# Nanobody design review: a SufE family protein from Proteiniphilum sp.

A phenylalanine in a short loop, flanked by helices bearing acidic and hydrophobic side chains, marks this site on a SufE family protein from Proteiniphilum sp. The binder is a nanobody (VHH). All structures and binding effects described here are computed, and none comes from a laboratory measurement.

Target sequence: MTLKDYQDLFVDEFALFDQWSDKYNLLIEYADSSPRRLTQDLLRHRISNCLSRTYFRAENIDGMISIEGWSNSSIMHGLIVYIKKMFHNIPVQDLREVPIDFHVRSGLVDHVTPFRKAAILEIIERINVLLENKT

Starting nanobody: EVQLQESGGGLVQAGGSLRLSCAASGSISSFFSMGWYRQAPGKQREVVAVIFGRGRIYYVDSVKGRFTISRDNAKNTVYLQMNSLKPEDTAVYYCNVRDFRGLLPSEWGKGTLVTVSS

Co-folded model of the target and the binder:
């Protein structure tokens, strides 16, 4: 599975559902698919542009993307869970060749409130900066 | 690997009923969703009904009140009860299962043809 394949899957799954309420329920199903666990380490990584309590961390661990996150909003948490699965076992270097665009292609960032849009864009930026040298 | 087998399609008069079954085999310990999709000739595949692992059910508007999705967890089987069938329901019906690793639809079935005559 490539990063392009994971992004295409998100876009295709959203497109199967006609109503935005059903697309949001898909995200809520992802949020409910595993226990929500908020760790002490995550508390340092709050998303600054989100009305909900949302924490997100992306790291480069041995050349691989590592993602953790939590939100008290089921929609935001479901998105974080999906993002965590999307980047599972993805090398940081893949970001050079495949831009992160699933949130635009799906229509998600154009449909959500301005605060949620800003939060989603901040999450994406934290992943994108992993390409920069962070020794 | 998951293998899917659809059954229960056939020819039926408008207003009639059919019950579709989809048995999933292979190594399934849990799943995110199981569902039914359909494709009429020359059309894109569309969602019909989905049951999520936590029990929430989705139906496309055109089948609400006529179709009922259910599952038997012990048999890894999902059912679609189709009542009050219309010629517009004529399609190949496919089942699909997705797991919690959730990265692609895990497997499409081969499909079962439903033909509704007026």
């Amino acid at each position: 599975m490539t990063l392009k394949d994971y992004q295409d899957l998100f876009v295709d799954e959203f497109a199967l559902f006609d109503q935005w309420s059903d697309k949001y329920n898909l995200l809520i199903e992802y949020a409910d698919s595993s226990p929500r666990r908020l760790t002490q380490d995550l508390l340092r990584h709050r998303i600054s542009n989100c009305l909900s309590r949302t924490y997100f961390r992306a790291e480069n661990i041995d050349g691989m993307i590592s993602i953790e996150g939590w939100s008290n909003s089921s929609i935001m948490h479901g998105l974080i869970v999906y993002i965590k699965k999307m980047f599972h076992n993805i090398p940081v270097q893949d970001l050079r060749e495949v831009p992160i665009d699933f949130h635009v292609r799906s229509g998600l960032v154009d449909h959500v409130t301005p605060f949620r849009k800003a939060a989603i864009l901040e999450i994406i930026e934290r992943i994108n900066v992993l390409l920069e040298n962070k020794t | 690997e998951v293998q899917l087998q659809e059954s229960g399609g056939g020819l039926v008069q408008a207003g009639g009923s059919l019950r579709l079954s989809c048995a999933a085999s292979g190594s399934i310990s849990s799943f995110f969703s199981m569902g039914w999709y359909r494709q009429a000739p020359g059309k894109q595949r569309e969602v019909v009904a989905v049951i999520f692992g936590r029990g929430r059910i989705y139906y496309v508007d055109s089948v609400k009140g006529r179709f009922t999705i259910s599952r038997d967890n012990a048999k890894n089987t999902v059912y679609l009860q189709m009542n009050s069938l219309k010629p517009e329901d004529t399609a190949v019906y496919y089942c699909n299962v997705r797991d919690f690793r959730g990265l692609l639809p895990s497997e499409w079935g081969k499909g079962t043809l439903v033909t509704v005559s007026s």

Numbering runs sequentially along each chain, without an antibody scheme, making that phenylalanine target Phe17. Each mutant carries one binder substitution and is compared with the baseline, the best design so far.

## 1. Phe32→Ile

With Phe32→Ile in CDR1, predicted binding goes down. The original ring lies against target Leu26, Glu29 and Tyr30, whereas the mutant cannot be placed reliably on the target. A shorter, branched side chain probably fails to cover that stretch of helix.

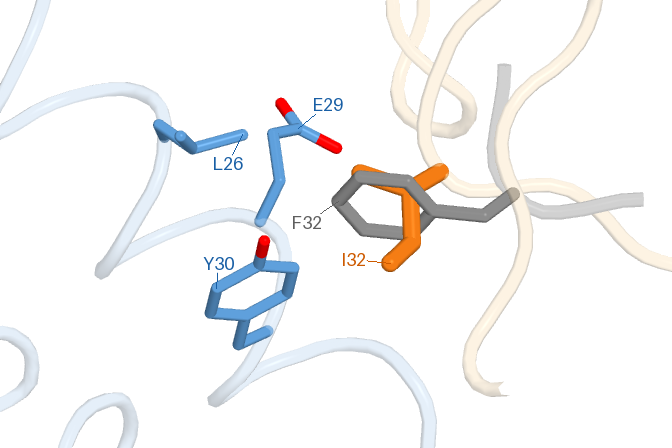
Phe32→Ile beside target Leu26, Glu29 and Tyr30, with the old side chain gray, the new one orange and target residues blue. Only one of the repeated predictions is pictured each time, with dashes for its possible hydrogen bonds; the text follows the consensus of the predictions, so the two can differ.

## 2. Leu103→Glu

The bottom line on Leu103→Glu is that modelled binding is essentially unaffected. Neither side chain holds a lasting contact with the target from this CDR3 position, which may be why the added charge matters little. The baseline keeps leucine.

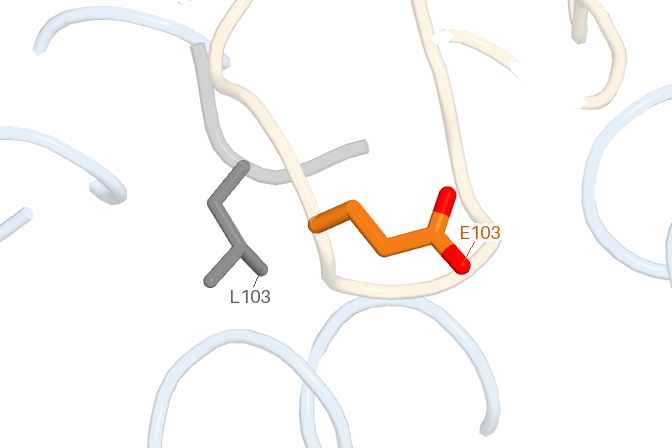
Leu103→Glu, with the old binder overlaid on the new pose and no target residue near enough to draw.

## 3. Gly102→Ser

On this prediction, Gly102→Ser in CDR3 would leave binding about the same. Glycine has no stable contact, and serine only grazes target Tyr30 and Lys85. Binder Phe52, Tyr58 and Phe100 gain contacts, while binder Phe32 loses its packing against target Glu29 and Tyr30. These changes may cancel out, and glycine stays.

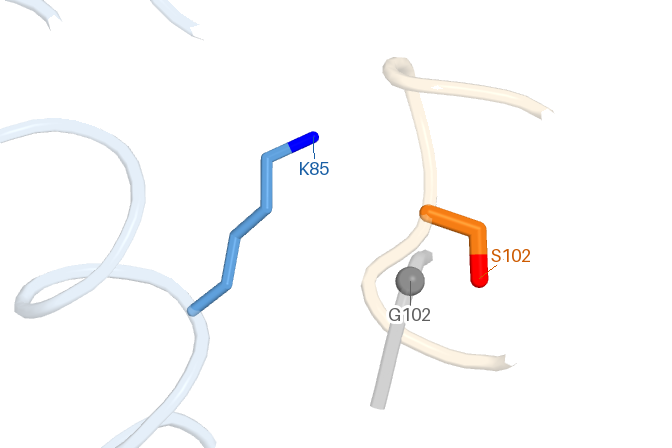
Gly102→Ser with target Lys85.

## 4. Tyr58→Trp

Tyr58→Trp in CDR2 yields a binder expected to be on par with the baseline. Both rings rest against target Phe17 and Asp22. Tryptophan adds a hydrogen bond to that aspartate, but without evident benefit, so it is not carried forward.

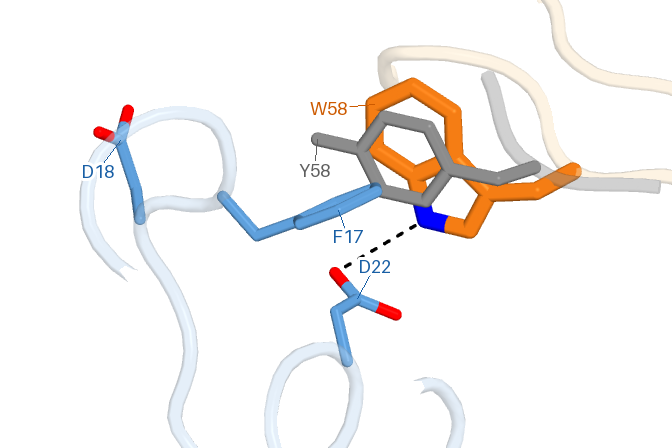
Tyr58→Trp with target Phe17, Asp18 and Asp22.

## 5. Arg56→Gln

With Arg56→Gln in CDR2, computed binding drops. Arginine forms a salt bridge with target Glu29, and the mutant has no dependable pose. Neutral, polar glutamine presumably gives up the charge pairing and supplies nothing in return. The baseline is unchanged.

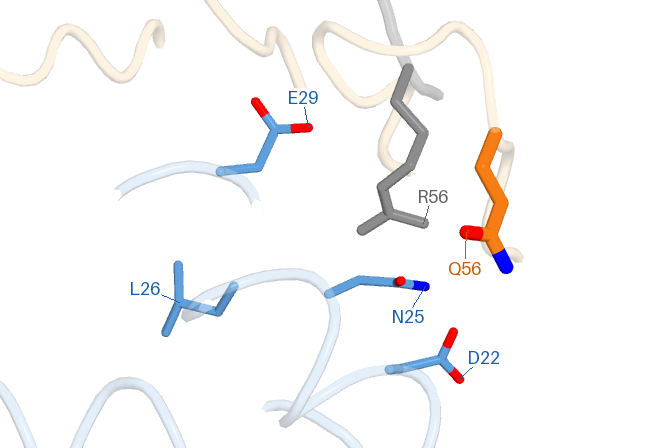
Arg56→Gln with target Asp22, Asn25, Leu26 and Glu29.

## 6. Pro105→Glu

The verdict on Pro105→Glu is poorer predicted binding. This CDR3 proline has no persistent target contact and the mutant's placement is uncertain, so contacts do not explain the loss. Proline, which is retained, may help shape the loop by restricting its backbone.

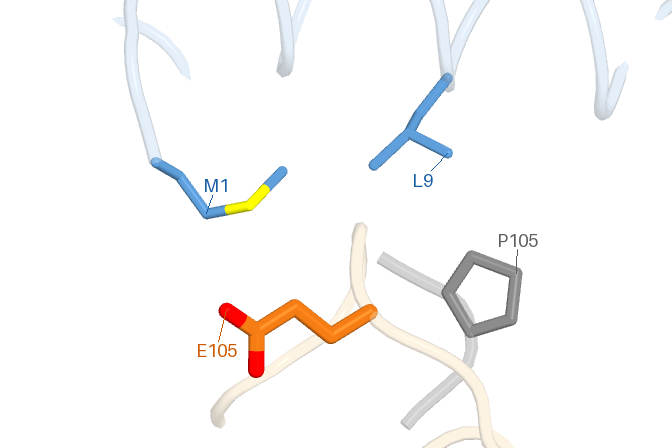
Pro105→Glu with target Met1 and Leu9.

## 7. Tyr58→Met

As modelled, Tyr58→Met would make binding stronger. Methionine preserves the packing against target Phe17 and Asp22 and also reaches target Asn25, while binder Leu103 gains contact with target Tyr82. A flexible hydrophobic chain may settle beside the target's loop more easily than a rigid ring. This mutant becomes the baseline.

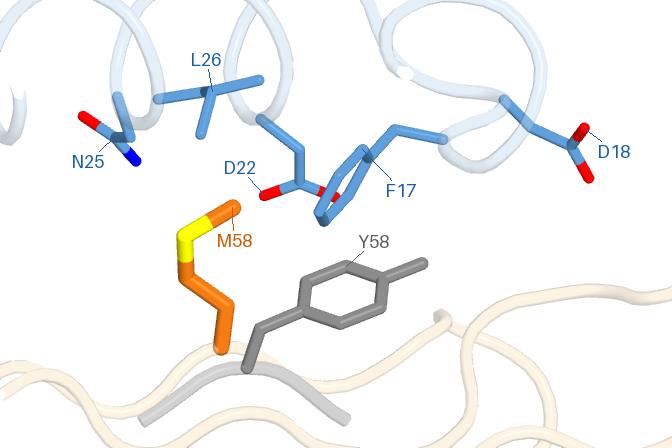
Tyr58→Met with target Phe17, Asp18, Asp22, Asn25 and Leu26.

## 8. Phe32→Ile

Phe32→Ile, now alongside binder Met58, gives a design predicted to be far inferior to the baseline. Phenylalanine here covers target Leu26, Glu29, Tyr30 and Ser33, and isoleucine again leaves no trustworthy pose. The repeat suggests that hydrophobicity alone cannot replace the flat ring, which stays.

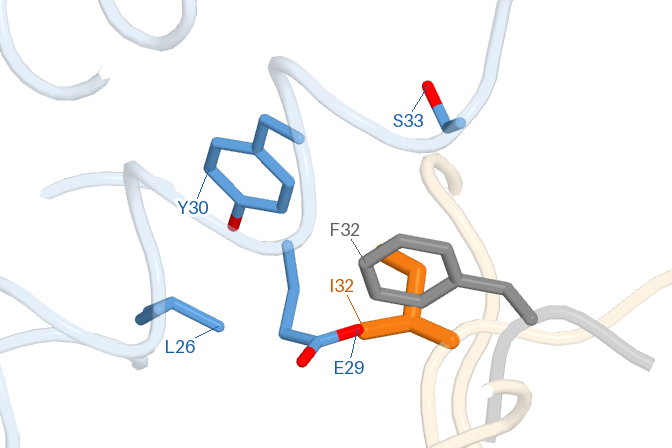
Phe32→Ile with target Leu26, Glu29, Tyr30 and Ser33.

## 9. Gly53→Ser

With Gly53→Ser in CDR2, predicted binding stays roughly put. Neither residue engages the target consistently, so this pose seems to leave room for a small side chain without rewarding it. Glycine is kept.

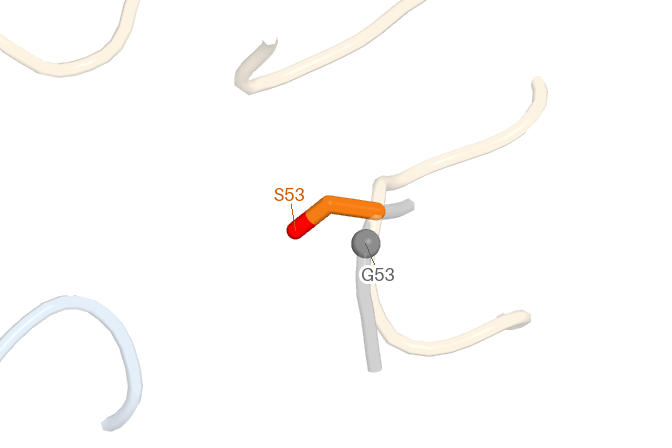
Gly53→Ser, with no target residue close enough to show.

## 10. Leu104→Tyr

For Leu104→Tyr in CDR3, the computed result is binding largely unaffected. Either side chain sits against target Met1 and Leu9, and the larger ring finds no new partner. The position appears to accept both shapes, and the baseline retains leucine.

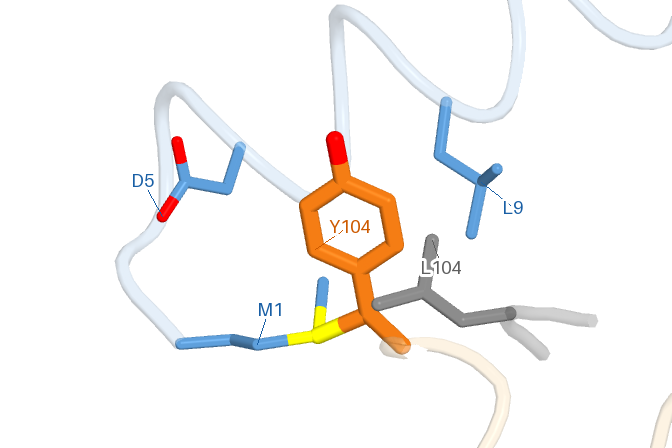
Leu104→Tyr with target Met1, Asp5 and Leu9.

## 11. Arg56→Leu

On this prediction, Arg56→Leu would strengthen binding. Arginine packs and pairs its charge with target Glu29. Leucine instead nestles among target Phe17, Asp22, Asn25, Leu26 and Glu29, with a backbone hydrogen bond to that glutamate.

The pose shifts as well. Binder Gly53 and Arg54 gain backbone hydrogen bonds to target Glu29, and Arg54 meets target Ile28. Binder Val47 loses contact with target Phe17, as does binder Met58 with target Asp22. Unlike glutamine, leucine seems to repay the lost salt bridge through hydrophobic packing and a closer approach of CDR2. It enters the baseline.

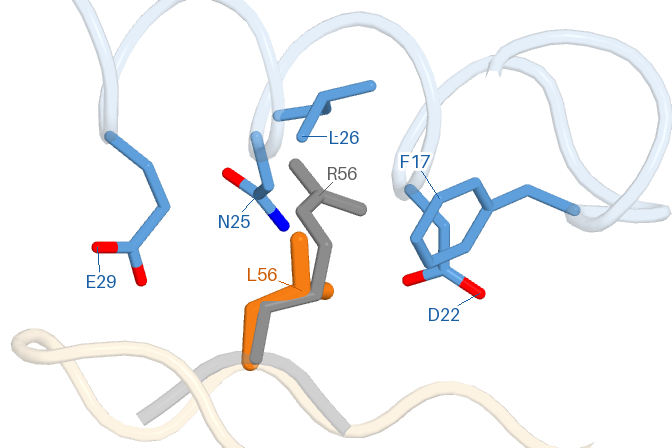
Arg56→Leu with target Phe17, Asp22, Asn25, Leu26 and Glu29, the old binder overlaid on the new pose.

## 12. Gly53→Ser

Gly53→Ser, now alongside binder Leu56, is expected to make the binder far inferior to the baseline. Glycine's backbone at this stage hydrogen-bonds to target Glu29, and the mutant cannot be positioned with confidence. The shifted loop probably lacks room for a side chain or needs a conformation that favors glycine, so glycine stays. Tolerance in one pose need not carry over to another.

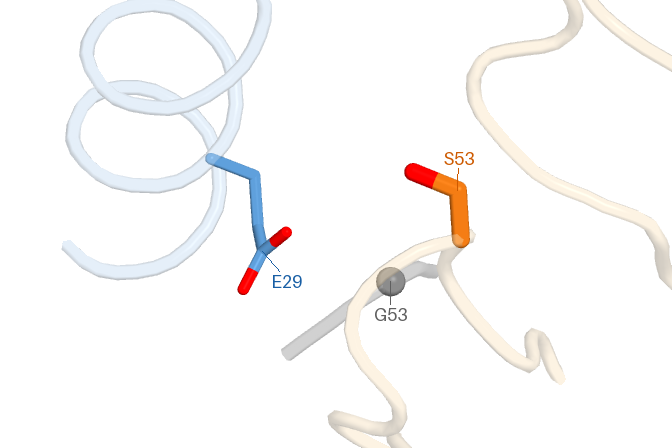
Gly53→Ser with target Glu29.

## 13. Met58→Phe

With Met58→Phe, modelled binding goes down. Both residues contact target Leu16 and Phe17, but the pose moves. Binder Leu56 loses target Asp22, and framework Lys64 of the binder loses its salt bridge to target Asp18. Binder Phe100 trades its backbone hydrogen bond to target Lys85 for packing against target Val81 and Lys85. The stiff ring may displace the binder, and methionine remains.

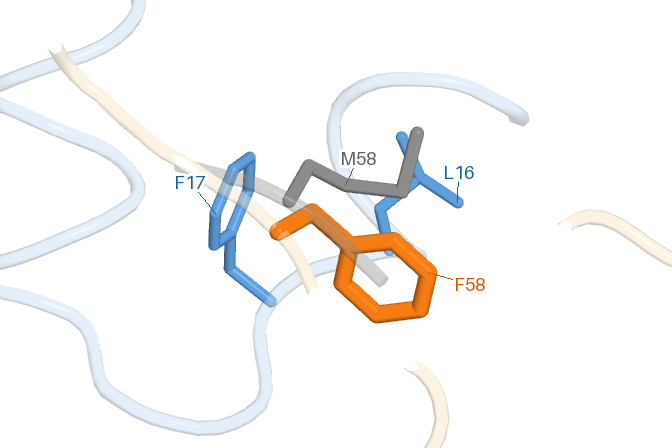
Met58→Phe with target Leu16 and Phe17.

## 14. Phe52→Tyr

The bottom line on Phe52→Tyr in CDR2 is greatly improved predicted binding. The ring keeps its place against target Phe17, Leu26 and Glu29 and gains a hydrogen bond to target Glu13. The added hydroxyl likely accounts for the gain, offering a donor to the carboxylate at no cost in packing. This mutant is the new baseline.

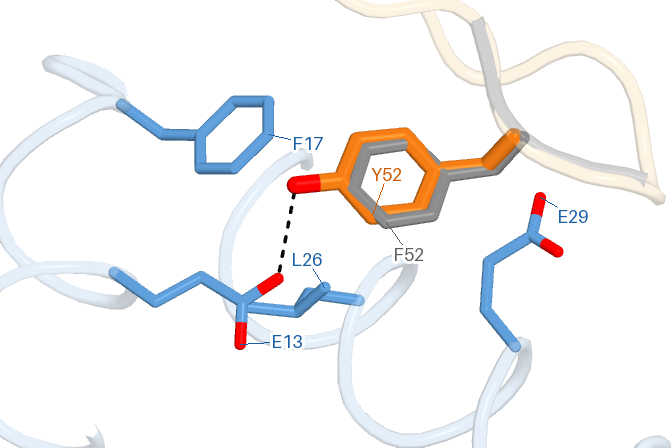
Phe52→Tyr with target Glu13, Phe17, Leu26 and Glu29.

## 15. Leu103→Tyr

As computed, Leu103→Tyr would make binding weaker. Leucine by now lies among target Tyr6, Tyr30, Tyr82 and Lys85. Tyrosine gives up target Tyr30 but adds target Leu9 and a backbone hydrogen bond to target Tyr6.

Although binder Phe100 gains packing, binder Phe32 loses target Ser33, binder Arg98 loses its hydrogen bond to target Tyr30, and binder Lys64 loses its salt bridge. The extra bulk may unsettle the wider interface, so leucine stays.

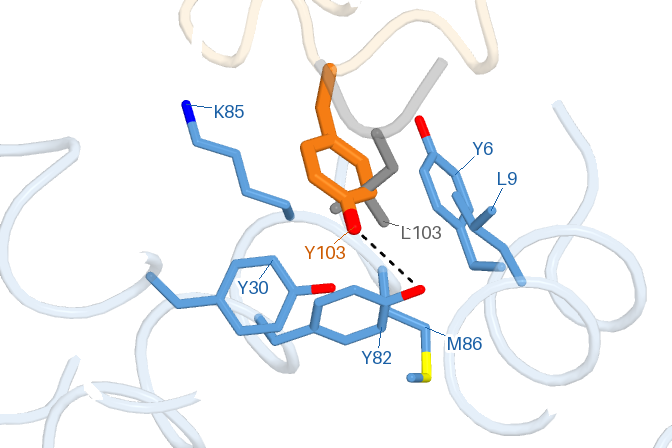
Leu103→Tyr with target Tyr6, Leu9, Tyr30, Tyr82, Lys85 and Met86.

## 16. Leu56→Phe

Leu56→Phe produces a binder predicted to fall far below the baseline. The ring still touches target Phe17, Asp22 and Asn25 but loses target Leu26 and Glu29, including the backbone hydrogen bond. Binder Phe32, Lys64 and Arg98 also lose contacts, while binder Val47 and Phe100 gain some. Phenylalanine is probably too large to let CDR2 sit close to the helix, and leucine is retained.

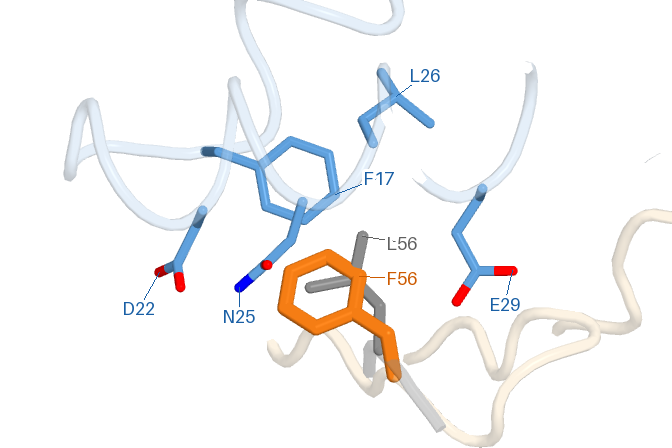
Leu56→Phe with target Phe17, Asp22, Asn25, Leu26 and Glu29.

## 17. Phe32→Trp

With Phe32→Trp, predicted binding falls sharply. Phenylalanine spans target Glu29, Tyr30 and Ser33, of which tryptophan keeps only the serine. Binder Tyr52 and Phe100 gain packing, but binder Lys64, Arg98 and Phe100 lose polar contacts. Together with the isoleucine results, this suggests that both shape and size matter here. Phenylalanine stays.

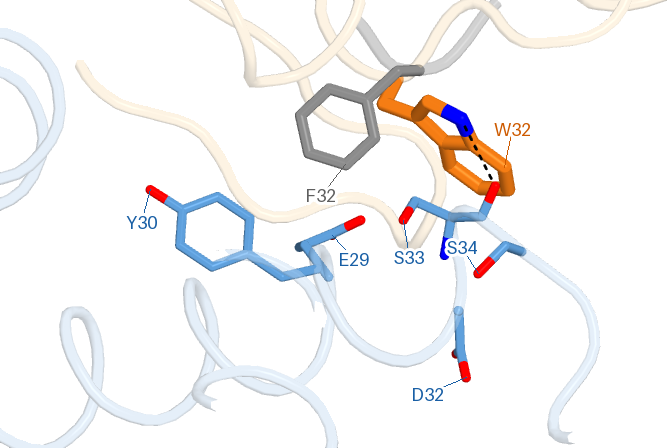
Phe32→Trp with target Glu29, Tyr30, Asp32, Ser33 and Ser34.

## 18. Phe100→Arg

The upshot of Phe100→Arg in CDR3 is little change in modelled binding. Both residues lean on target Ser33 and make a backbone hydrogen bond to target Lys85, contacts that apparently need no ring. The substitution is not adopted.

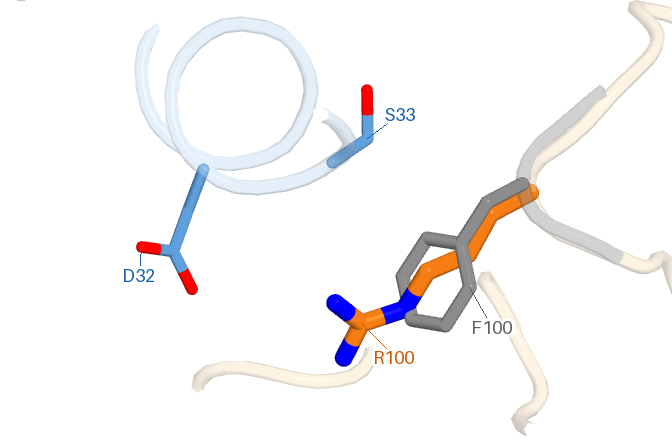
Phe100→Arg with target Asp32 and Ser33.

## The resulting design

The best design is mutant 14, which combines Tyr58→Met, Arg56→Leu and Phe52→Tyr. It is predicted to bind far better than the starting nanobody, and its interface is modelled with confidence.

Final nanobody: EVQLQESGGGLVQAGGSLRLSCAASGSISSFFSMGWYRQAPGKQREVVAVIYGRGLIMYVDSVKGRFTISRDNAKNTVYLQMNSLKPEDTAVYYCNVRDFRGLLPSEWGKGTLVTVSS

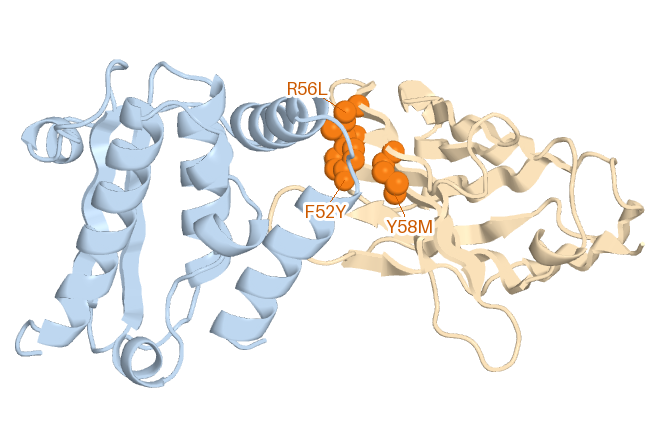
The whole final complex, with the target pale blue, the binder pale orange and side chains that differ from the start as orange spheres.

## What this target wants from a binder

The predictions favor a CDR2 that packs around target Phe17 and Leu26 while hydrogen-bonding to the neighboring glutamates. On the binder, that means tyrosine at 52 to reach target Glu13, a compact hydrophobic leucine at 56 and a flexible methionine at 58. In this arrangement, backbone hydrogen bonds from binder positions 53, 54 and 56 hold target Glu29, and glycine is strongly preferred to serine at 53.

Elsewhere on the binder, the models favor phenylalanine at 32, leucine at 103 among the target's tyrosines, and proline at 105. Binder Arg54, Lys64 and Arg98 form salt bridges with target Asp32, Asp18 and Glu13 respectively, although no substitution tests them directly. Also untested is binder Asp61, which lies near the like charge of target Asp18. Binder positions 100 and 104 tolerate arginine and tyrosine respectively, without predicted gain.

The predictions argue against extra bulk where the binder already fits closely: tryptophan at 32, phenylalanine at 56 or 58, and tyrosine at 103. They also disfavor isoleucine at 32, glutamine at 56 and glutamate at 105. Any substitution that looks neutral deserves another check once the pose has moved.